# Antibody substitutions against a WYL domain-containing protein

Target, a WYL domain-containing protein from Actinomycetes: MTEVSARTWRFRRREAPDAAAHVQEGVASRVYPHQARFLVHAPAGTVRTQISGSAAVVRPRDDERCEVLSGAGNLDAVLMYVLLLGHDFEVLDPPELGRRCRALATRLRSAAARKH

Starting antibody Fv, numbered sequentially along each chain: VH: EVKLDETGGGLVQPGRPMKLSCVASGFTLEDYVMNWVRQSPEKGLEWVAQIQYEDEGGETYYSDSVKGRFTISRDDSKSSVYLQMNNLRAEDMGIYYCTSEAGEHKYWGQGTLVTVSA VL: DVVMTQTPLSLPVSLGDQASISCRSSQSLVDSNGNNNLHWYLQKPGQSPKLLIYKASWRASGVPDRFSGSGSGTDFTLKISRVEAEDLGVYFCSQDLQKSLTFGGGTKLEIK

Structure prediction before any mutation:
């Protein structure tokens, strides 16, 4: 059992309310090879309750909308994550996500079509 | 490094054609809507033409001042946008910029000068 | 076409002053998503325009926080809280609500 190591970690983390938040933001936005930014049509407070602390950075834009910045090894995974939040949104970056959104819309439309 | 590089400008007599080219580097052209914008001392910045994404049909739009004389086109496999300018007039003189737009990204090239003079 | 009107046409300032530039559109620039489709550019001498602010209030990457944009609908303002020598040039507002993009006539920021 390594309780001495846990105490050492706790001592360093005493400075850490801001430092832990800073590290989480760094991990969420900078470690992954693909970064994406979205304008989400919901207040930052609402979106923050839906997101685990290291999954994305949430910045308010106004009372009704916020920016969500997230990274992943796969842009489709980031897109699915934002879709599952359940709010309307716009892709700010990267431009490739815009094309992926347009392609997905076509596929979903086709999947729902009634043809005989 | 993101870059748009316009070429093909120069001196041309009224009524003659000229073709401008714009080569993109540092980004994937197919992800962007593309425009030509020109700048002159008399009119300032003036939009000329737009071409939409190929996956949206590649539709083109023109300002009234150039409609019927100019044609915008794109070749995403060559990362290039073109402006064919026919029947050039004195009022077409200016610096022509190629611009790209996608989401928050709005890039401008350095421009190519078109001079229309007898 | 949407007419974009900038004031003032020329704005002489001393270094360190606050500067304020106005842009007014002939119709609302708000789209169905609630965004203001108003953008600000700086054109330094001998250069092409560079994006400063998009959608009225969002700073483009690398733009210092002394630049801020505000406004909604038809009335927009660009502010520089502390003018530096590198801020010299002509500022343009633009709209892209319509495919026929339009631009303001420009505001020349000059020292003194």
């Amino acid at each position: 059992m390594t309780e001495v190591s846990a105490r050492t970690w706790r001592f360093r983390r005493r400075e850490a309310p801001d430092a832990a938040a800073h590290v989480q933001e760094g991990v969420a936005s900078r470690v992954y090879p693909h970064q994406a930014r979205f304008l989400v049509h919901a207040p930052a407070g609402t979106v923050r309750t839906q997101i685990s602390g290291s999954a994305a950075v949430v910045r308010p834009r106004d009372d009704e909308r916020c920016e969500v910045l997230s990274g992943a090894g796969n842009l489709d995974a980031v897109l699915m994550y934002v879709l599952l939040l359940g709010h309307d949104f716009e892709v700010l970056d990267p431009p490739e996500l815009g094309r992926r959104c347009r392609a997905l819309a076509t596929r979903l439309r086709s999947a729902a079509a009634r043809k005989h | 490094e993101v870059k748009l590089d316009e070429t093909g400008g120069g001196l041309v007599q009224p009524g003659r054609p000229m073709k401008l080219s714009c080569v993109a580097s540092g980004f994937t052209l197919e992800d962007y809507v593309m425009n030509w914008v020109r700048q002159s001392p008399e009119k300032g910045l003036e939009w000329v033409a737009q071409i939409q994404y190929e996956d949206e049909g590649g539709e083109t739009y023109y300002s009234d001042s150039v409609k019927g004389r100019f044609t915008i086109s794109r070749d995403d496999s060559k990362s290039s946008v073109y402006l064919q300018m026919n029947n050039l007039r004195a009022e077409d003189m200016g610096i022509y910029y190629c611009t790209s737009e996608a989401g928050e990204h709005k890039y401008w090239g350095q421009g190519t000068l078109v001079t229309v003079s007898a | 076409d949407v007419v974009m009107t900038q004031t003032p046409l020329s704005l002489p300032v001393s270094l360190g002053d606050q500067a304020s530039i106005s842009c007014r559109s002939s119709q609302s620039l708000v789209d169905s998503n609630g965004n203001n489709n108003l953008h600000w550019y700086l054109q330094k001498p001998g250069q092409s325009p560079k994006l400063l602010i998009y959608k009225a209030s969002w700073r483009a990457s690398g733009v210092p926080d002394r630049f801020s944009g505000s406004g909604s609908g038809t009335d927009f303002t660009l502010k520089i809280s502390r003018v530096e020598a590198e801020d010299l040039g002509v500022y343009f507002c633009s709209q892209d609500l319509q495919k026929s993009l339009t631009f303001g006539g420009g505001t020349k920021l000059e020292i003194k």

All structures and effects on binding described here are computed predictions, untested by experiment.

## Step 1

Heavy-chain D31 rests against target P95 and E96 and forms a salt bridge with R99, while heavy-chain E56 contacts target R102. What does D31F/E56Y do to the starting design, the initial reference?

The variant is a much poorer predicted binder. It cannot be placed reliably on the target. Removing two acids near arginines probably costs electrostatic attraction, though their effects cannot be separated.

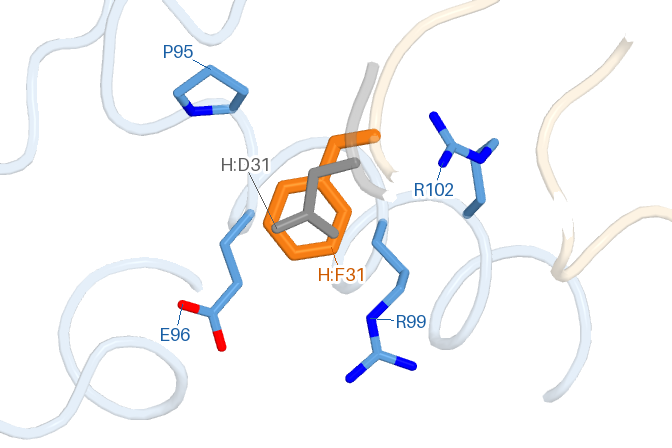
Heavy-chain D31F near target P95, E96, R99 and R102, with the old side chain gray, the new one orange and target residues blue. Here and below, any dashes link polar atoms that lie close in one sampled model; the text follows the consensus of the predictions, so the two can differ.

## Step 2

Heavy-chain A102 lies against target P95. How does A102R fare?

The calculation strongly disfavors it and yields no dependable pose. A long, charged side chain may not fit where a methyl group meets the proline ring.

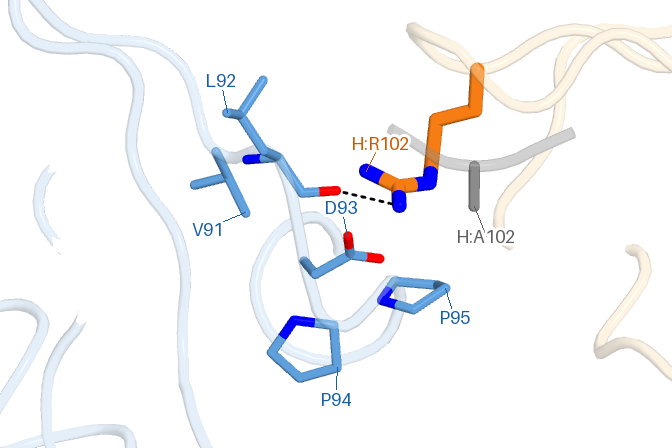
Heavy-chain A102R with target residues V91 through P95.

## Step 3

Heavy-chain Y53 leans on target R102. What follows from Y53I?

Predicted binding diminishes sharply, and the pose becomes uncertain. An aromatic ring offers arginine a flat surface that branched isoleucine probably cannot match.

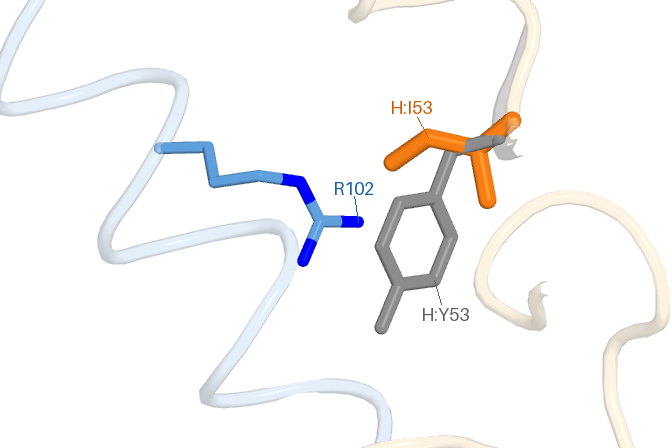
Heavy-chain Y53I, laid onto the earlier pose, beside target R102.

## Step 4

Heavy-chain D55 forms a salt bridge with target R102. What is the effect of D55S?

It is predicted to diminish binding. Serine only grazes R102, and although heavy-chain Y53 gains a hydrogen bond to that arginine, this apparently does not replace the charge pair.

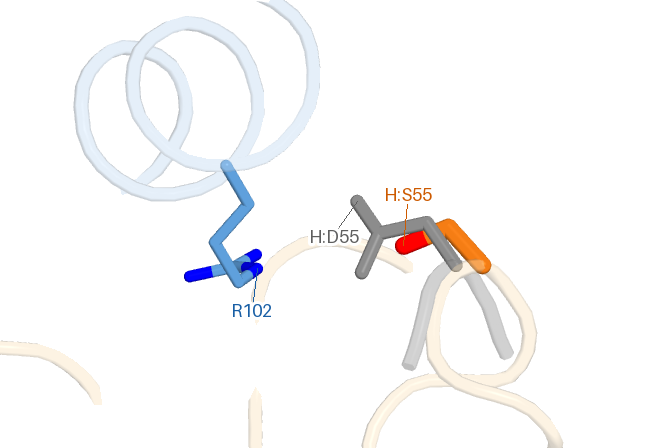
Heavy-chain D55S beside target R102, with the old binder laid onto the new pose.

## Step 5

Heavy-chain Y32 sits against target P95. How does Y32M compare?

This variant is a poorer predicted binder, with no trustworthy pose. Proline often nestles against aromatic rings, and flexible methionine may be an inferior partner.

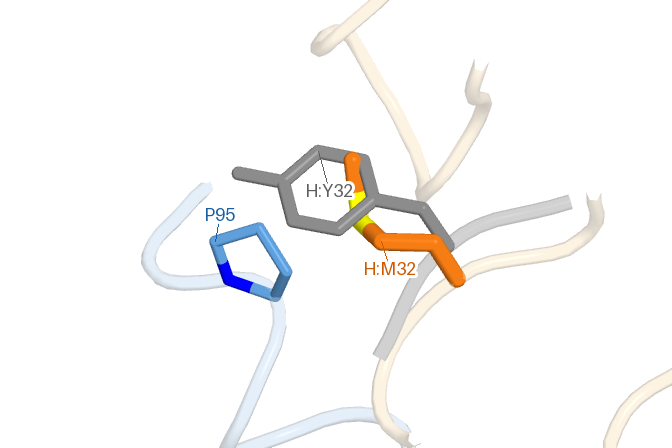
Heavy-chain Y32M beside target P95.

## Step 6

Heavy-chain D31 contacts target P95 and E96 and pairs with R99. What does D31S do?

It is heavily disfavored by the calculation, which settles on no clear pose. Serine is small and polar, so the missing negative charge is a likelier cause than crowding.

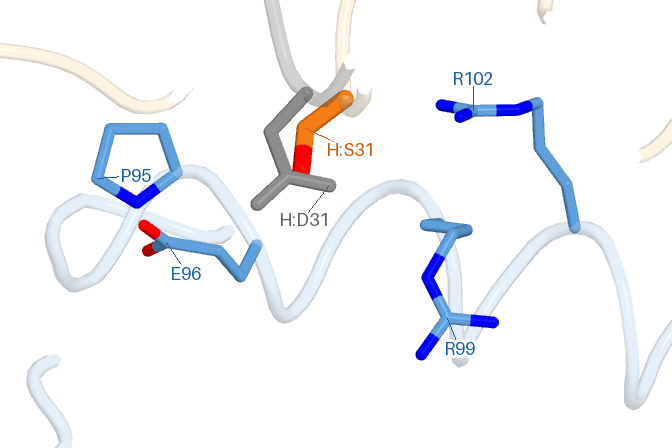
Heavy-chain D31S with target P95, E96, R99 and R102.

## Step 7

Heavy-chain V33 has no persistent target contact, and heavy-chain G103 only brushes target V91 and L92. What comes of V33I/G103V?

The pair is predicted to boost binding, and this variant becomes the reference. The pose shifts: V103 packs against target L92, while heavy-chain E104 loses its backbone-to-backbone hydrogen bond with that residue. I33 still makes no lasting contact. The added hydrophobic packing plausibly helps, but neither substitution is tested alone.

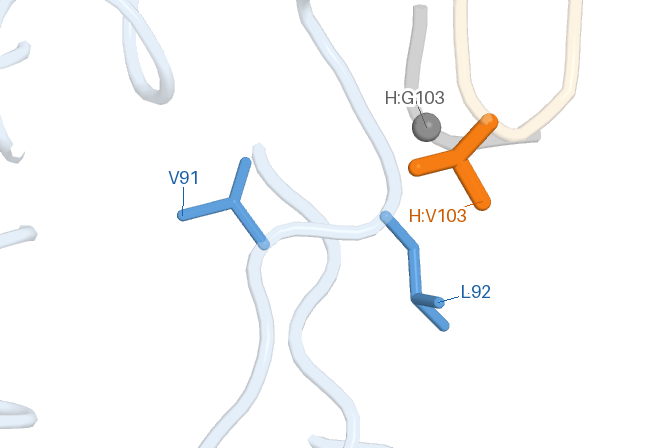
Heavy-chain G103V beside target V91 and L92.

## Step 8

In the new reference, heavy-chain D31 still meets target P95, E96 and R99. How does D31V fare?

The result is a far poorer predicted binder without a reliable pose. Hydrophobic valine, like polar serine, cannot form the R99 salt bridge, which suggests that the charge matters.

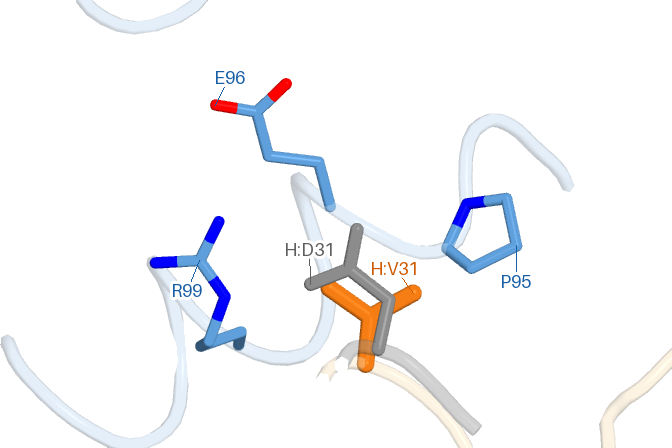
Heavy-chain D31V, laid onto the earlier pose, with target P95, E96 and R99.

## Step 9

Heavy-chain Y53 contacts target R102, and light-chain W58 covers target L39, R61 and L92. What happens when Y53Q and W58F are combined?

The calculation disfavors the pair by a wide margin. In a shifted pose, Q53 scarcely reaches R102, and F58 keeps L39 and R61 but trades L92 for E67. Light-chain N33 leaves target H41, and new contacts, including a salt bridge from heavy-chain E56 to R102, do not compensate. Losing the ring at heavy-chain 53 would fit step 3, but either substitution could be responsible.

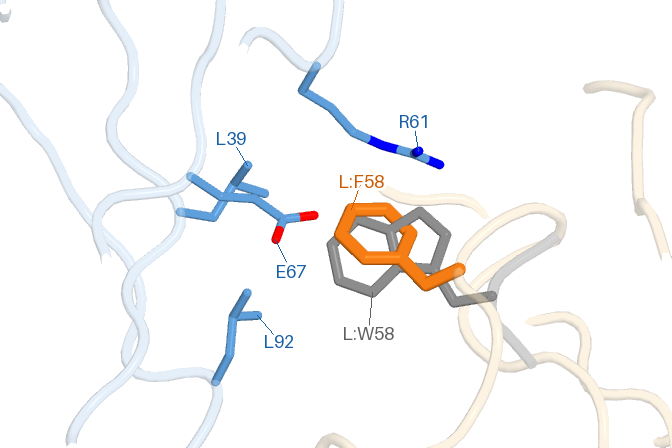
Light-chain W58F with target L39, R61, E67 and L92.

## Step 10

Heavy-chain E104 forms a salt bridge with target R37 and touches L92, but also lies near the like-charged D93. What does E104A do?

It is favored by the calculation and joins the reference. Alanine makes only glancing contact with R37 and L92, while light-chain Y54 gains a hydrogen bond to R37. Relief from repulsion by D93, together with the new bond, probably outweighs the lost salt bridge.

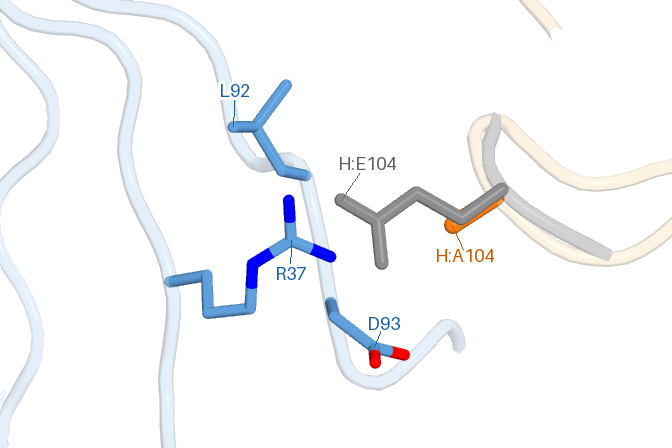
Heavy-chain E104A with target R37, L92 and D93.

## Step 11

Light-chain W58 rests on target L39, R61 and L92. How does W58Y compare?

Predicted binding is about the same, so the reference keeps tryptophan. Tyrosine packs against R61 and hydrogen-bonds to it, perhaps offsetting the lost leucine contacts.

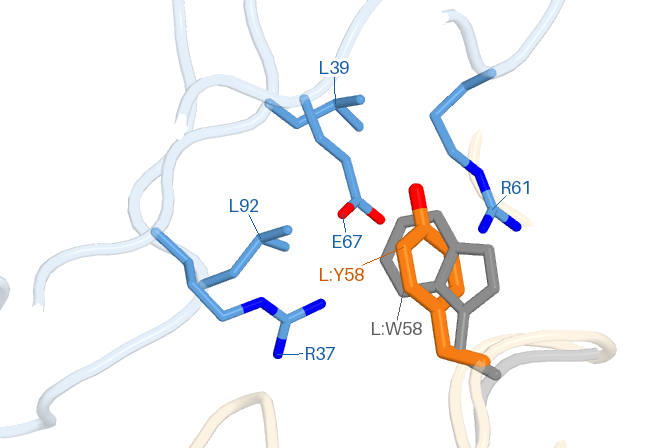
Light-chain W58Y with target R37, L39, R61, E67 and L92.

## Step 12

Light-chain N33 touches target H41 and E90, hydrogen-bonds to E90, and bonds through its backbone to R65. What follows from N33R?

This variant is a better predicted binder and becomes the reference. Arginine keeps the R65 bond and the packing on E90, gives up the H41 contact and E90 hydrogen bond, and donates a hydrogen bond to the backbone of target F89. The light-chain K55 backbone also gains a bond to target R61. Arginine's reach and positive charge probably suit this acidic stretch, although it forms no salt bridge.

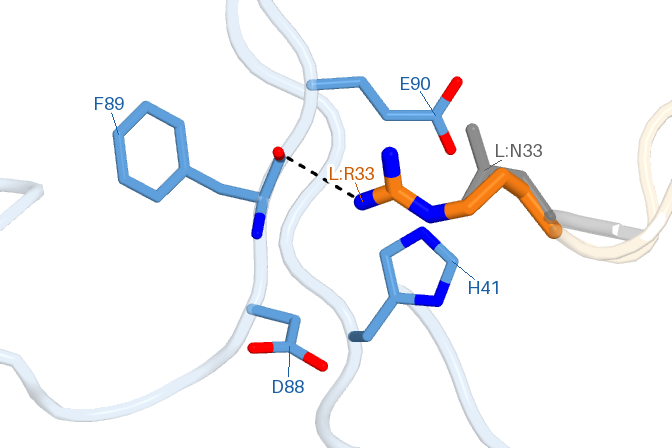
Light-chain N33R with target H41, D88, F89 and E90.

## Step 13

Heavy-chain A104 lightly touches target R37, L92 and D93. What is the effect of A104G?

It is predicted to diminish binding. Glycine holds no steady contact, and light-chain hydrogen bonds disappear, from R33 to target R65 and from K55 and S57 to target R61. Added loop flexibility may unsettle the wider interface.

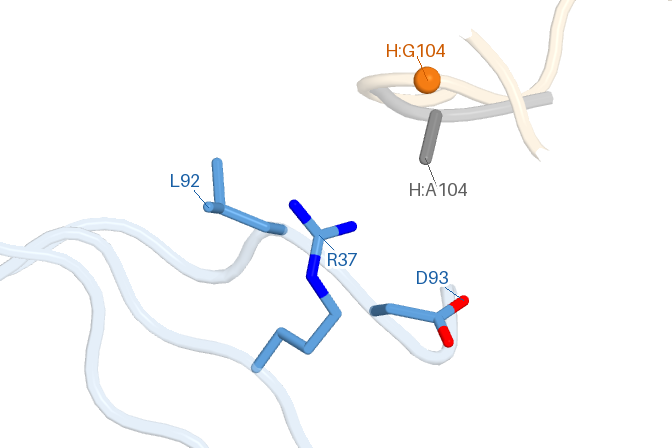
Heavy-chain A104G with target R37, L92 and D93.

## Step 14

Light-chain R33 hydrogen-bonds with target R65 and F89 and lies along E90. How does R33L fare?

It gives a much poorer predicted binder. Leucine packs against target D88 and E90, and its backbone bonds to H41 instead of R65. Light-chain K55 swaps its bond to target R61 for a salt bridge with E90, and heavy-chain A104 replaces V103 against target L92. A nonpolar side chain cannot supply the F89 bond and probably sits badly between acids.

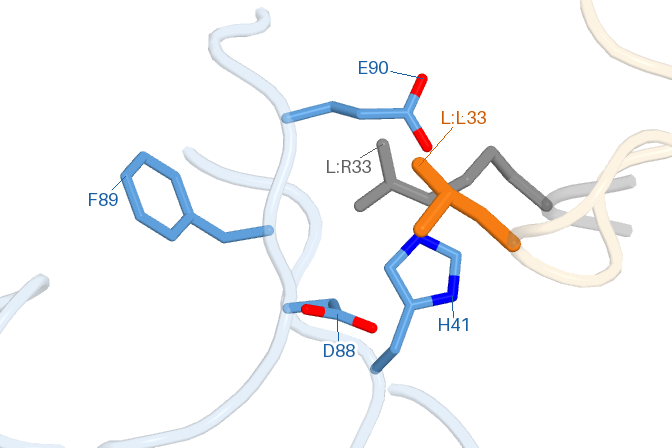
Light-chain R33L with target H41, D88, F89 and E90.

## Step 15

Heavy-chain Y32 contacts target P95, and light-chain G34 just skims target R65. What happens when Y32S and G34Y are combined?

Together they are predicted to diminish binding greatly. S32 loses hold of P95, Y34 still only skims R65, and light-chain K55 and S57 lose their bonds to target R61. Removing the heavy-chain ring would fit step 5, but replacing the glycine could also distort its loop.

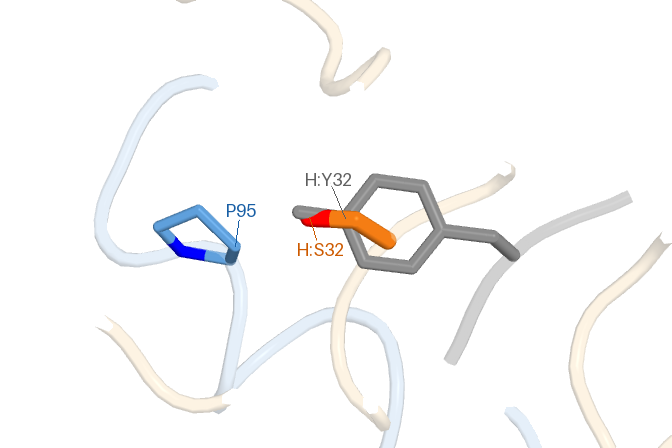
Heavy-chain Y32S beside target P95.

## Step 16

Light-chain W58 spans target L39, R61 and L92. What does W58E do?

The calculation disfavors it. Glutamate loses the packing and lands near target E67, and the bonds from light-chain K55 and S57 to R61 vanish. Charge repulsion and the missing ring probably both contribute.

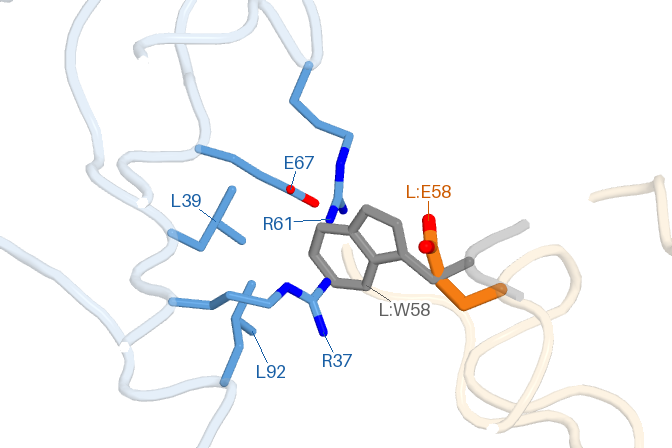
Light-chain W58E with target R37, L39, R61, E67 and L92.

## What this target wants from a binder

The best design carries heavy-chain V33I/G103V/E104A and light-chain N33R. It is a far better predicted binder than the start, with a confidently modelled interface.

Its sequence is: VH: EVKLDETGGGLVQPGRPMKLSCVASGFTLEDYIMNWVRQSPEKGLEWVAQIQYEDEGGETYYSDSVKGRFTISRDDSKSSVYLQMNNLRAEDMGIYYCTSEAVAHKYWGQGTLVTVSA VL: DVVMTQTPLSLPVSLGDQASISCRSSQSLVDSRGNNNLHWYLQKPGQSPKLLIYKASWRASGVPDRFSGSGSGTDFTLKISRVEAEDLGVYFCSQDLQKSLTFGGGTKLEIK

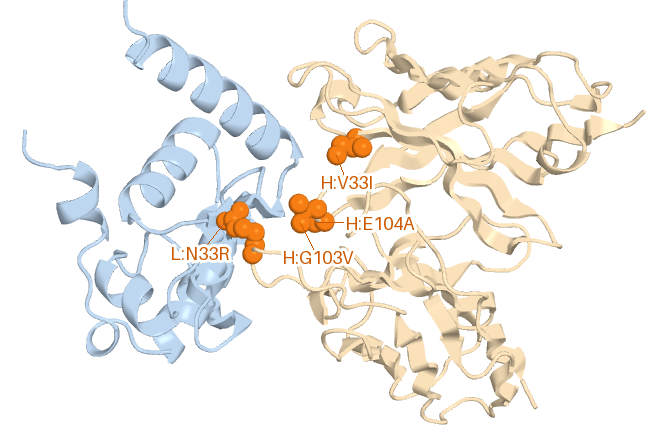
The final complex, with the target pale blue, the binder pale orange and side chains that differ from the start as orange spheres.

Along the target's helix, the predictions favor acids at heavy-chain 31 and 55 for R99 and R102, aromatic rings at heavy-chain 32 and 53 for P95 and R102, and a small residue at heavy-chain 102 against P95. Heavy-chain E30 and H105 also bond to target R99 and D93, but are never varied.

On the target's strands, they favor valine at heavy-chain 103 against L92, tested only alongside I33, and alanine at heavy-chain 104 near D93. Light-chain 33 does best with arginine reaching target F89 and E90, and light-chain 58 with tryptophan or tyrosine on target R61. Hydrogen bonds from light-chain N35, Y54, K55 and S57 complete this side.

The predictions disfavor removing the acids or rings that face the helix, placing acids beside target D93 or E67, and using arginine at heavy-chain 102, glycine at heavy-chain 104 or leucine at light-chain 33.